User: The target is ribosome-binding factor A from Alphaproteobacteria.

Target sequence: MTSSKAPSQRQLRAGELIRHALAEILLRGEVGDPELDRFGVGVHEVTMSPDLRIATAFVRPLVDGQNEKALKLLAKHARYMRGLLAPRLDMKFMPELRFRIDTALDYADKIDRLLKDPVVARDLPEKK

Starting minibinder: MSALEELARSIREQIRKGNPADIDFFLQQLKQLAEKMKSKKDKRALYSAIRFFAEKYGKEEIAEFAEKKLEELQ

Folding the sequences together gives this model.
């Protein structure tokens, strides 16, 4: 355990700078992989580890149902994208890039289904 | 409407709005909902949500807690 549970101002600023730059790289197709470009990957948020060595990008491809393939392509190009980011950002050490799918709205939908499904409703009050 | 149903609706609306006013309280609400689930599948879904939002909002210790819970539910 390093410090406060909440992210520092350095973490928040670094994350937003990377999010912005990474979103532009993907939007403009600067990676140069047509298969990746076809997914239309949006970058929703980037979070930093406390030591600023890892940047985790929460992303969402526009092409539904192919999240795992999009993540594999992003991971394949992570070092290249890191190289594209370095000259754009005023950072002494460029973090390692990691990618996760932003599934926030999927969880909202799942909770909605939990509330409406008669089988799941039996689990809420009666199974306890 | 039950208290558990109200809790779930509150969580859902905070997710859809996309900017929970109190991250710690939001994550605690998710934990309360997950603890009330009987189904292993539903518990896994909710602890997956806790891990996701904790990581997204920089709550690393809570994310590690959720990861442990997910391993226990294997």
């Amino acid at each position: 355990m390093t410090s406060s549970k909440a992210p520092s101002q350095r973490q928040l600023r670094a994350g937003e700078l990377i999010r912005h730059a990474l979103a532009e790289i993907l939007l403009r197709g600067e990676v140069g992989d047509p298969e990746l470009d076809r997914f239309g990957v949006g970058v929703h948020e980037v979070t930093m580890s406390p030591d600023l060595r890892i940047a985790t990008a929460f992303v969402r491809p526009l092409v539904d149902g192919q999240n795992e393939k999009a993540l594999k392509l992003l991971a394949k190009h992570a070092r290249y994208m890191r190289g594209l980011l370095a000259p754009r950002l005023d950072m002494k050490f460029m973090p390692e890039l990691r990618f996760r799918i932003d599934t926030a709205l999927d969880y909202a939908d799942k909770i909605d289904r939990l509330l409406k499904d008669p089988v799941v409703a039996r689990d809420l009050p009666e199974k306890k | 409407m039950s208290a558990l149903e109200e809790l779930a609706r509150s969580i859902r609306e905070q997710i859809r709005k996309g900017n929970p006013a109190d991250i710690d309280f939001f994550l605690q609400q998710l934990k309360q909902l997950a603890e009330k689930m009987k189904s292993k599948k539903d518990k896994r879904a909710l602890y997956s949500a806790i891990r996701f939002f904790a990581e997204k909002y920089g709550k690393e210790e809570i994310a590690e807690f959720a990861e442990k819970k997910l391993e226990e539910l294997q």

Reply: All structures and binding outcomes here are computed predictions, not measurements.

User: What do the binder replacements Ile15Leu and Phe52Tyr do?

Reply: The modelled interface deteriorates. In the starting template, Ile15 on helix 1 and Phe52 on helix 3 share target Ala104 and Tyr107. The variant has no reliable pose, so crowding by the added hydroxyl is only a possibility.

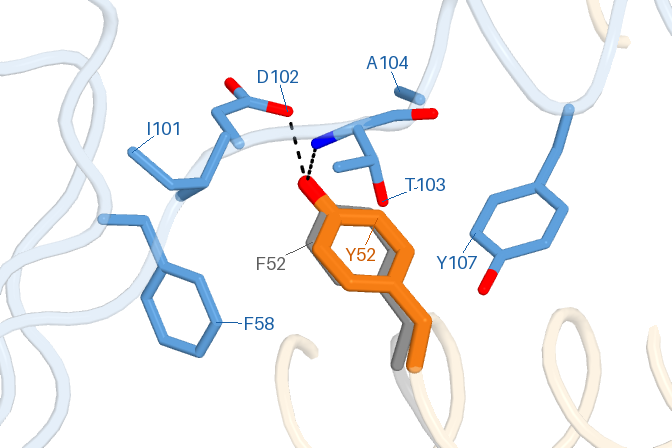
Phe52Tyr near target Phe58 and Tyr107, with the old side chain gray, the new orange and target residues blue. Dashes in these pictures mark polar contacts in a single prediction; a bond that most other predictions lack is treated as absent in the text.

User: And Lys38Trp with Phe52Asn?

Reply: This step is predicted to be strongly deleterious. Loop residue Lys38 meets target Asp123 in the template, while Phe52 spans target Phe58, Asp102, Thr103, Ala104 and Tyr107. The new placement is uncertain, but small, polar asparagine probably cannot cover that patch.

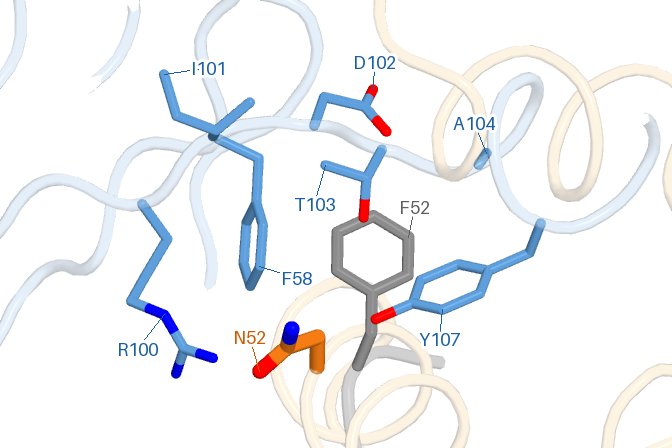
Phe52Asn overlaid on the earlier pose, near target Phe58 and Tyr107.

User: What about Glu55Asp and Lys59Arg?

Reply: The modelled interface improves, making this the template. Asp55 on helix 3 keeps the salt bridge to target Arg100 with a shorter side chain. Arg59, like the lysine, only grazes the target's N-terminal segment. Binder Met37 gains contact with target Leu114, though no single cause is clear.

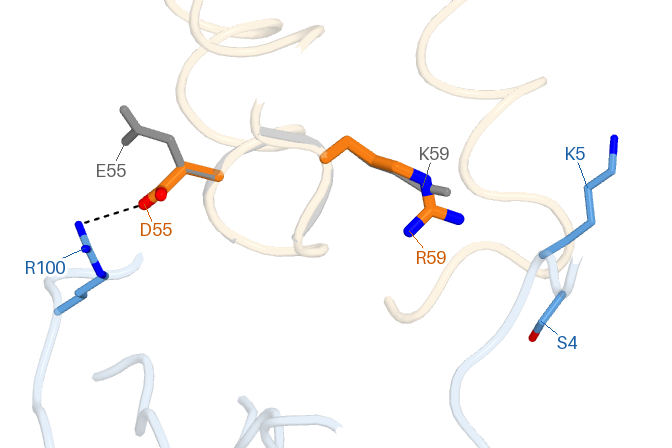
Lys59Arg and Glu55Asp near target Ser4, Lys5 and Arg100, with the old binder overlaid on the new pose.

User: Ala8Met with Lys56Ile?

Reply: The modelled interface deteriorates sharply, leaving no trustworthy pose. Template Ala8 lies against target Leu115, and Lys56 pairs with target Glu45 and Asp102. Isoleucine cannot form those salt bridges, and methionine may be too large.

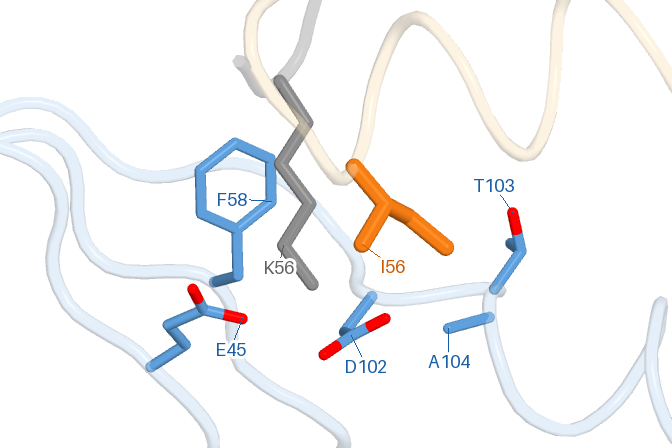
Lys56Ile overlaid on the earlier pose, near target Glu45 and Asp102.

User: How do Arg12Asp and Lys56Arg fare?

Reply: They are predicted to be deleterious. Arg12 on helix 1 pairs with target Asp112, which aspartate would probably repel. Arg56 keeps its positive charge, but the new contacts are uncertain and either replacement could contribute.

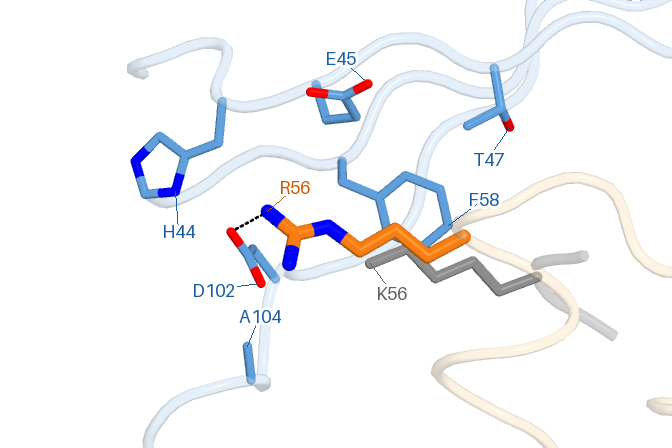
Lys56Arg near target Glu45, Phe58 and Asp102.

User: Ile15Leu, Gln29Ala and Phe52Gln together?

Reply: The modelled interface deteriorates greatly, with no dependable placement. Gln29 on helix 2 has no stable target contact to lose, so suspicion falls on the other two, especially removal of the ring beside target Tyr107.

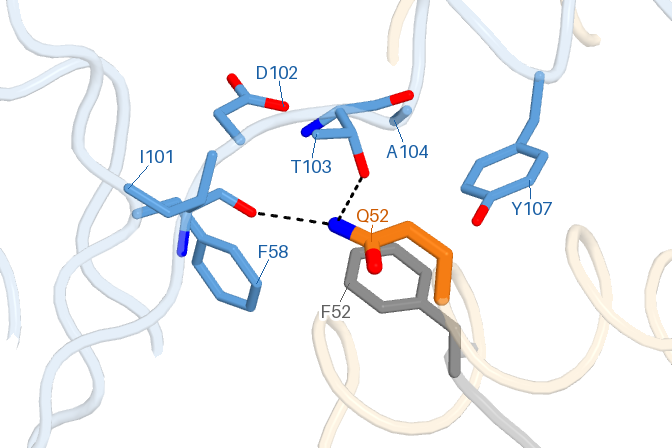
Phe52Gln near target Ala104 and Tyr107.

User: What happens with Ile11Arg and Phe52Trp?

Reply: The pair is predicted to be highly deleterious. Ile11 makes a hydrophobic contact with target Ile111, where a charge seems unsuitable, and tryptophan may overfill Phe52's site. The pose is too uncertain to check either idea.

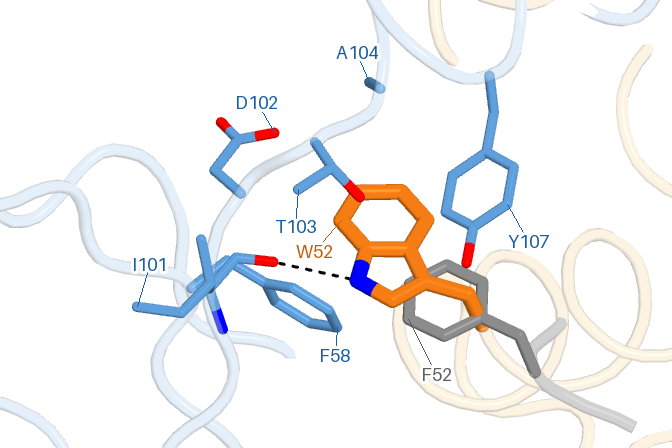
Phe52Trp near target Phe58 and Tyr107.

User: And Ala49Tyr with Lys56Val?

Reply: The modelled interface deteriorates severely, and the binder's position is unresolved. Ala49 sits against target Tyr107, perhaps leaving no room for a ring, while valine lacks the charge Lys56 offers target Glu45 and Asp102.

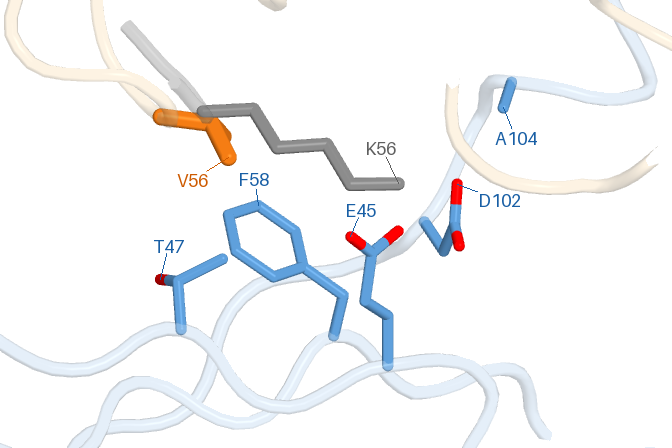
Lys56Val overlaid on the earlier pose, near target Glu45 and Asp102.

User: Asp42Pro and Phe52Arg?

Reply: These are predicted to be strongly deleterious, with no credible pose. Template Asp42 touches target Leu114. Proline there might disturb helix 3, and Arg52 puts a charge where a ring rests on target Ala104 and Tyr107.

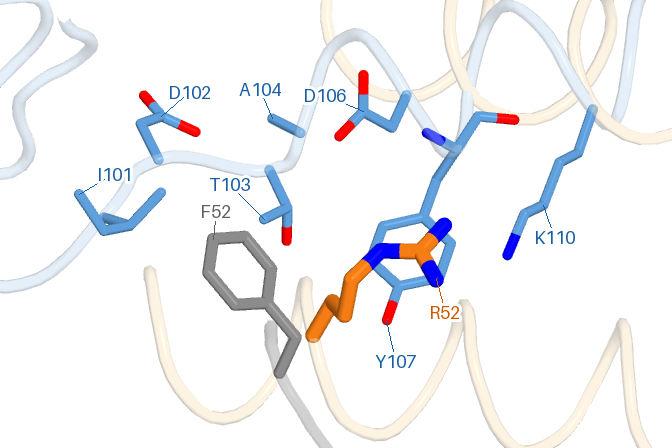
Phe52Arg overlaid on the earlier pose, near target Ala104 and Tyr107.

User: What of Asp42Arg, Ser48Glu and Ala49Val?

Reply: The modelled interface deteriorates greatly. In the template's helix 3, Asp42 meets target Leu114, while Ser48 and Ala49 lie against target Tyr107. Larger side chains may obstruct that close approach, though the new contacts cannot be assigned.

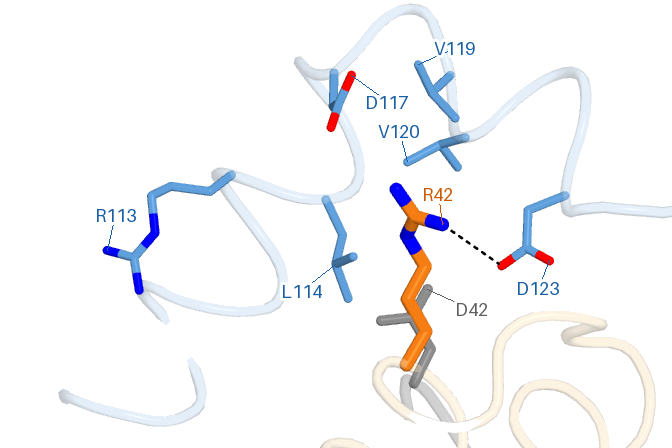
Asp42Arg near target Arg113, Leu114 and Asp117.

User: Glu5Gln, Asp22Asn and Ser48Glu?

Reply: This step is predicted to be neutral, so the template stays. Gln5 still touches target Leu115, and loop position 22 still has no steady partner. Glu48 keeps contact with target Tyr107 but loses a backbone hydrogen bond. Ser48Glu alone therefore seems unlikely to explain the previous step.

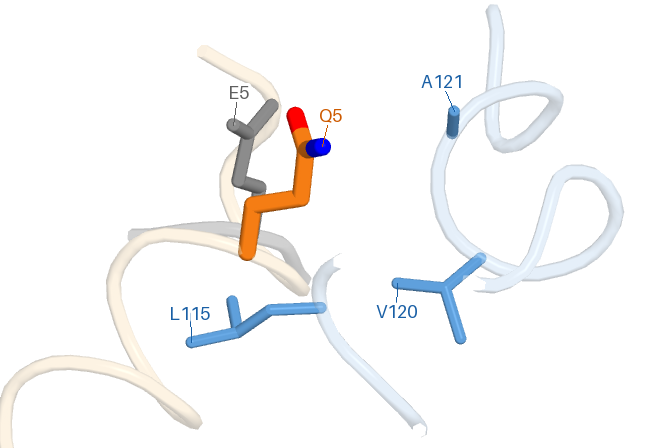
Glu5Gln near target Leu115 and Val120.

User: How about Ile15Trp with Phe53Ser?

Reply: They are predicted to be severely deleterious. Both original residues cover target Ala104 and Tyr107. No reliable pose emerges, but tryptophan may crowd that patch while serine leaves part of it bare.

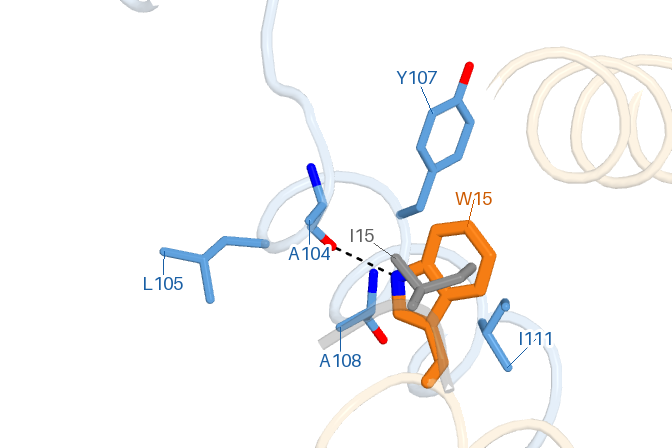
Ile15Trp near target Ala104, Tyr107 and Ala108.

User: Lys31Met, Asp42Tyr and Arg51Glu?

Reply: The modelled interface improves greatly, and all three enter the template. Tyr42 retains target Leu114, reaches Val120 and hydrogen-bonds to Asp117, so its ring and hydroxyl appear to suit this mixed surface. The other two positions previously lack steady partners. Now Met31 touches target Thr2, and Glu51, with its charge reversed, pairs with target Arg100. The pose also shifts, costing some helix 1 contacts, so no replacement earns sole credit.

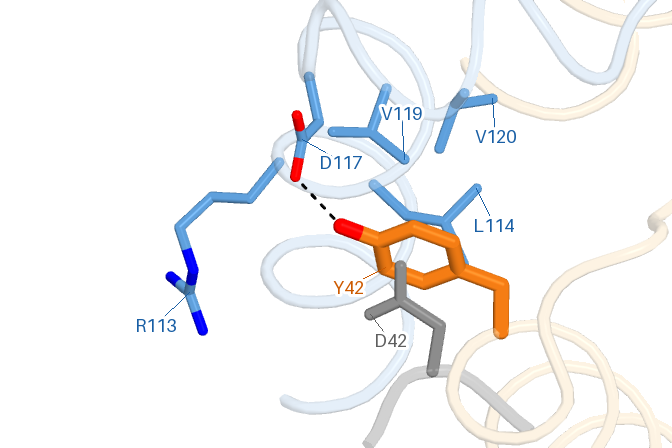
Asp42Tyr near target Leu114, Asp117 and Val120.

User: What do Tyr42Met and Ser48Phe do?

Reply: They are predicted to be strongly deleterious. Met42 still meets target Leu114 and Val120 but loses the hydrogen bond to Asp117. Phe48 stays against target Tyr107. Either the missing tyrosine or the added bulk could matter.

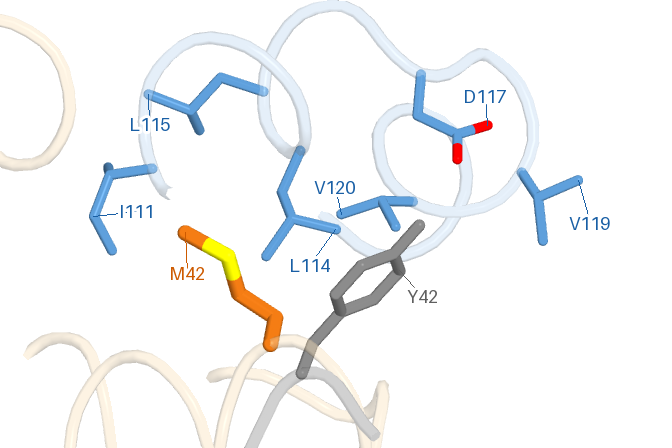
Tyr42Met near target Leu114, Asp117 and Val120.

User: Gly18Tyr and Glu61Gln?

Reply: The modelled interface deteriorates sharply. Glu61 on helix 4 hydrogen-bonds to target Ser4 and the Lys5 backbone, whereas Gln61 bonds only to the Ser4 backbone. Tyr18 finds no stable partner and may strain a loop suited to glycine.

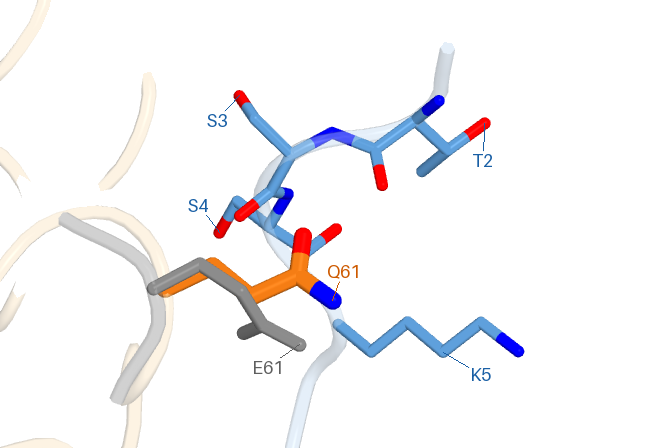
Glu61Gln near target Ser3, Ser4 and Lys5.

User: And Lys38Arg with Asp55Asn?

Reply: This step is predicted to be deleterious. Asp55 rests on target Phe58 and pairs with Arg100, but uncharged Asn55 only brushes them. Contact between position 38 and target Asp123 also fades, so the lost salt bridge may be only part of the cause.

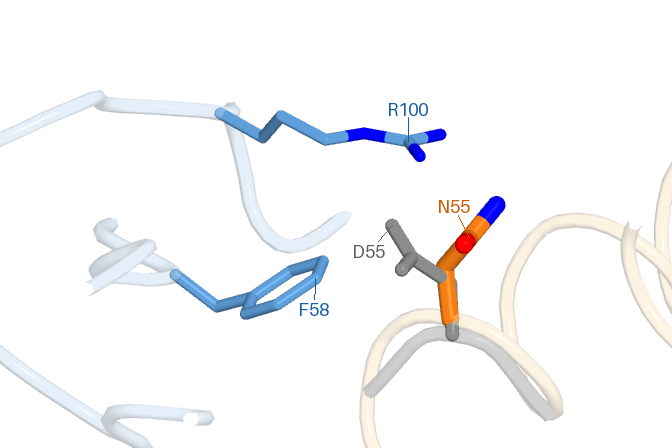
Asp55Asn near target Phe58 and Arg100.

User: Ile15Leu with Phe52Met?

Reply: The modelled interface deteriorates greatly. Leu15 preserves contact with target Ala108 and Ile111. Met52 keeps target Ala104 and Tyr107 but loses Phe58, Asp102 and Thr103, suggesting that a flexible hydrophobic chain cannot match the flat ring.

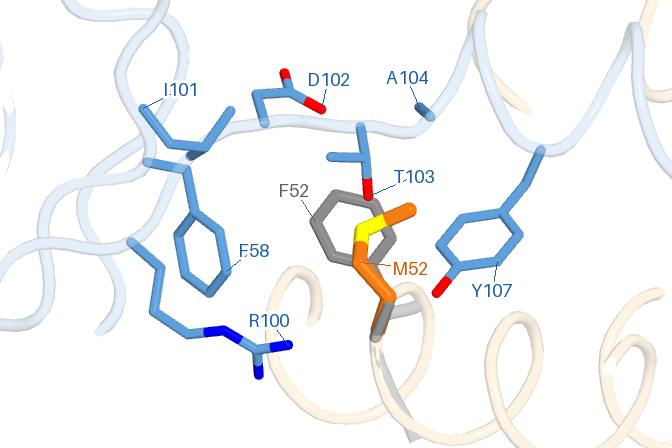
Phe52Met near target Phe58, Ala104 and Tyr107.

User: What about Lys36Gln and Met37Phe?

Reply: The pair is predicted to be beneficial and joins the template. Gln36 gives up a marginal contact with target Asp123. In the adjoining loop, Phe37 keeps target Val120 and trades Asp123 and Leu124 for Leu114, plausibly a better hydrophobic fit. Binder Arg12 and Arg16 also regain target Ala108.

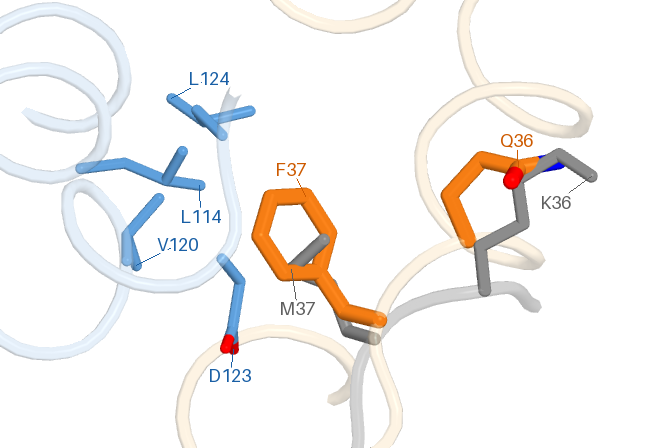
Met37Phe and Lys36Gln near target Leu114, Val120 and Asp123.

User: Leu46Met and Glu60Gln?

Reply: They are predicted to be neutral, leaving the template unchanged. Leu46 has no steady partner, and Met46 only skims target Ile111 and Leu114. Gln60 keeps the contact with target Pro50 and the backbone hydrogen bond to Ser4, neither of which should require charge.

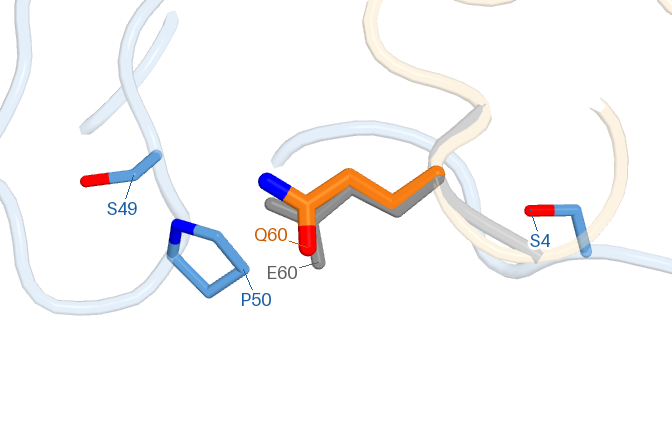
Glu60Gln near target Ser4 and Pro50.

User: Which design is best overall, and what does this target want?

Reply: The best carries Lys31Met, Lys36Gln, Met37Phe, Asp42Tyr, Arg51Glu, Glu55Asp and Lys59Arg. Its interface is confidently modelled and predicted to be far better than the starting one.

Final sequence: MSALEELARSIREQIRKGNPADIDFFLQQLMQLAEQFKSKKYKRALYSAIEFFADKYGREEIAEFAEKKLEELQ

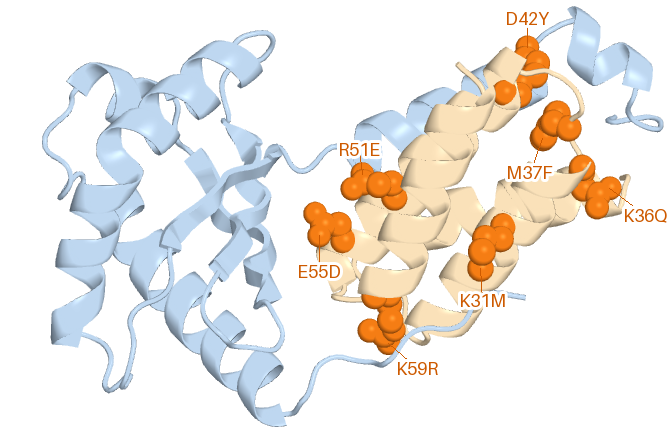
The final complex, with the target pale blue, the binder pale orange and side chains differing from the start as orange spheres.

Because replacements come in groups, individual preferences are inferences. The predictions favor Phe52, Phe53 and Ile15 around target Ala104, with small Ala49 against target Tyr107. They also favor aromatic Phe37 and Tyr42 on target Leu114 and Val120, with a hydrogen bond to Asp117.

Around these patches, they favor complementary charges: acidic binder positions 51 and 55 for target Arg100, Lys56 for target Asp102, and Arg12 and Arg16 for target Asp112 and Asp109. Binder Glu61 adds hydrogen bonds to target Ser4.

They argue against replacing Phe52, even with another aromatic, enlarging binder positions 8, 15 or 49, and removing the charges that form salt bridges.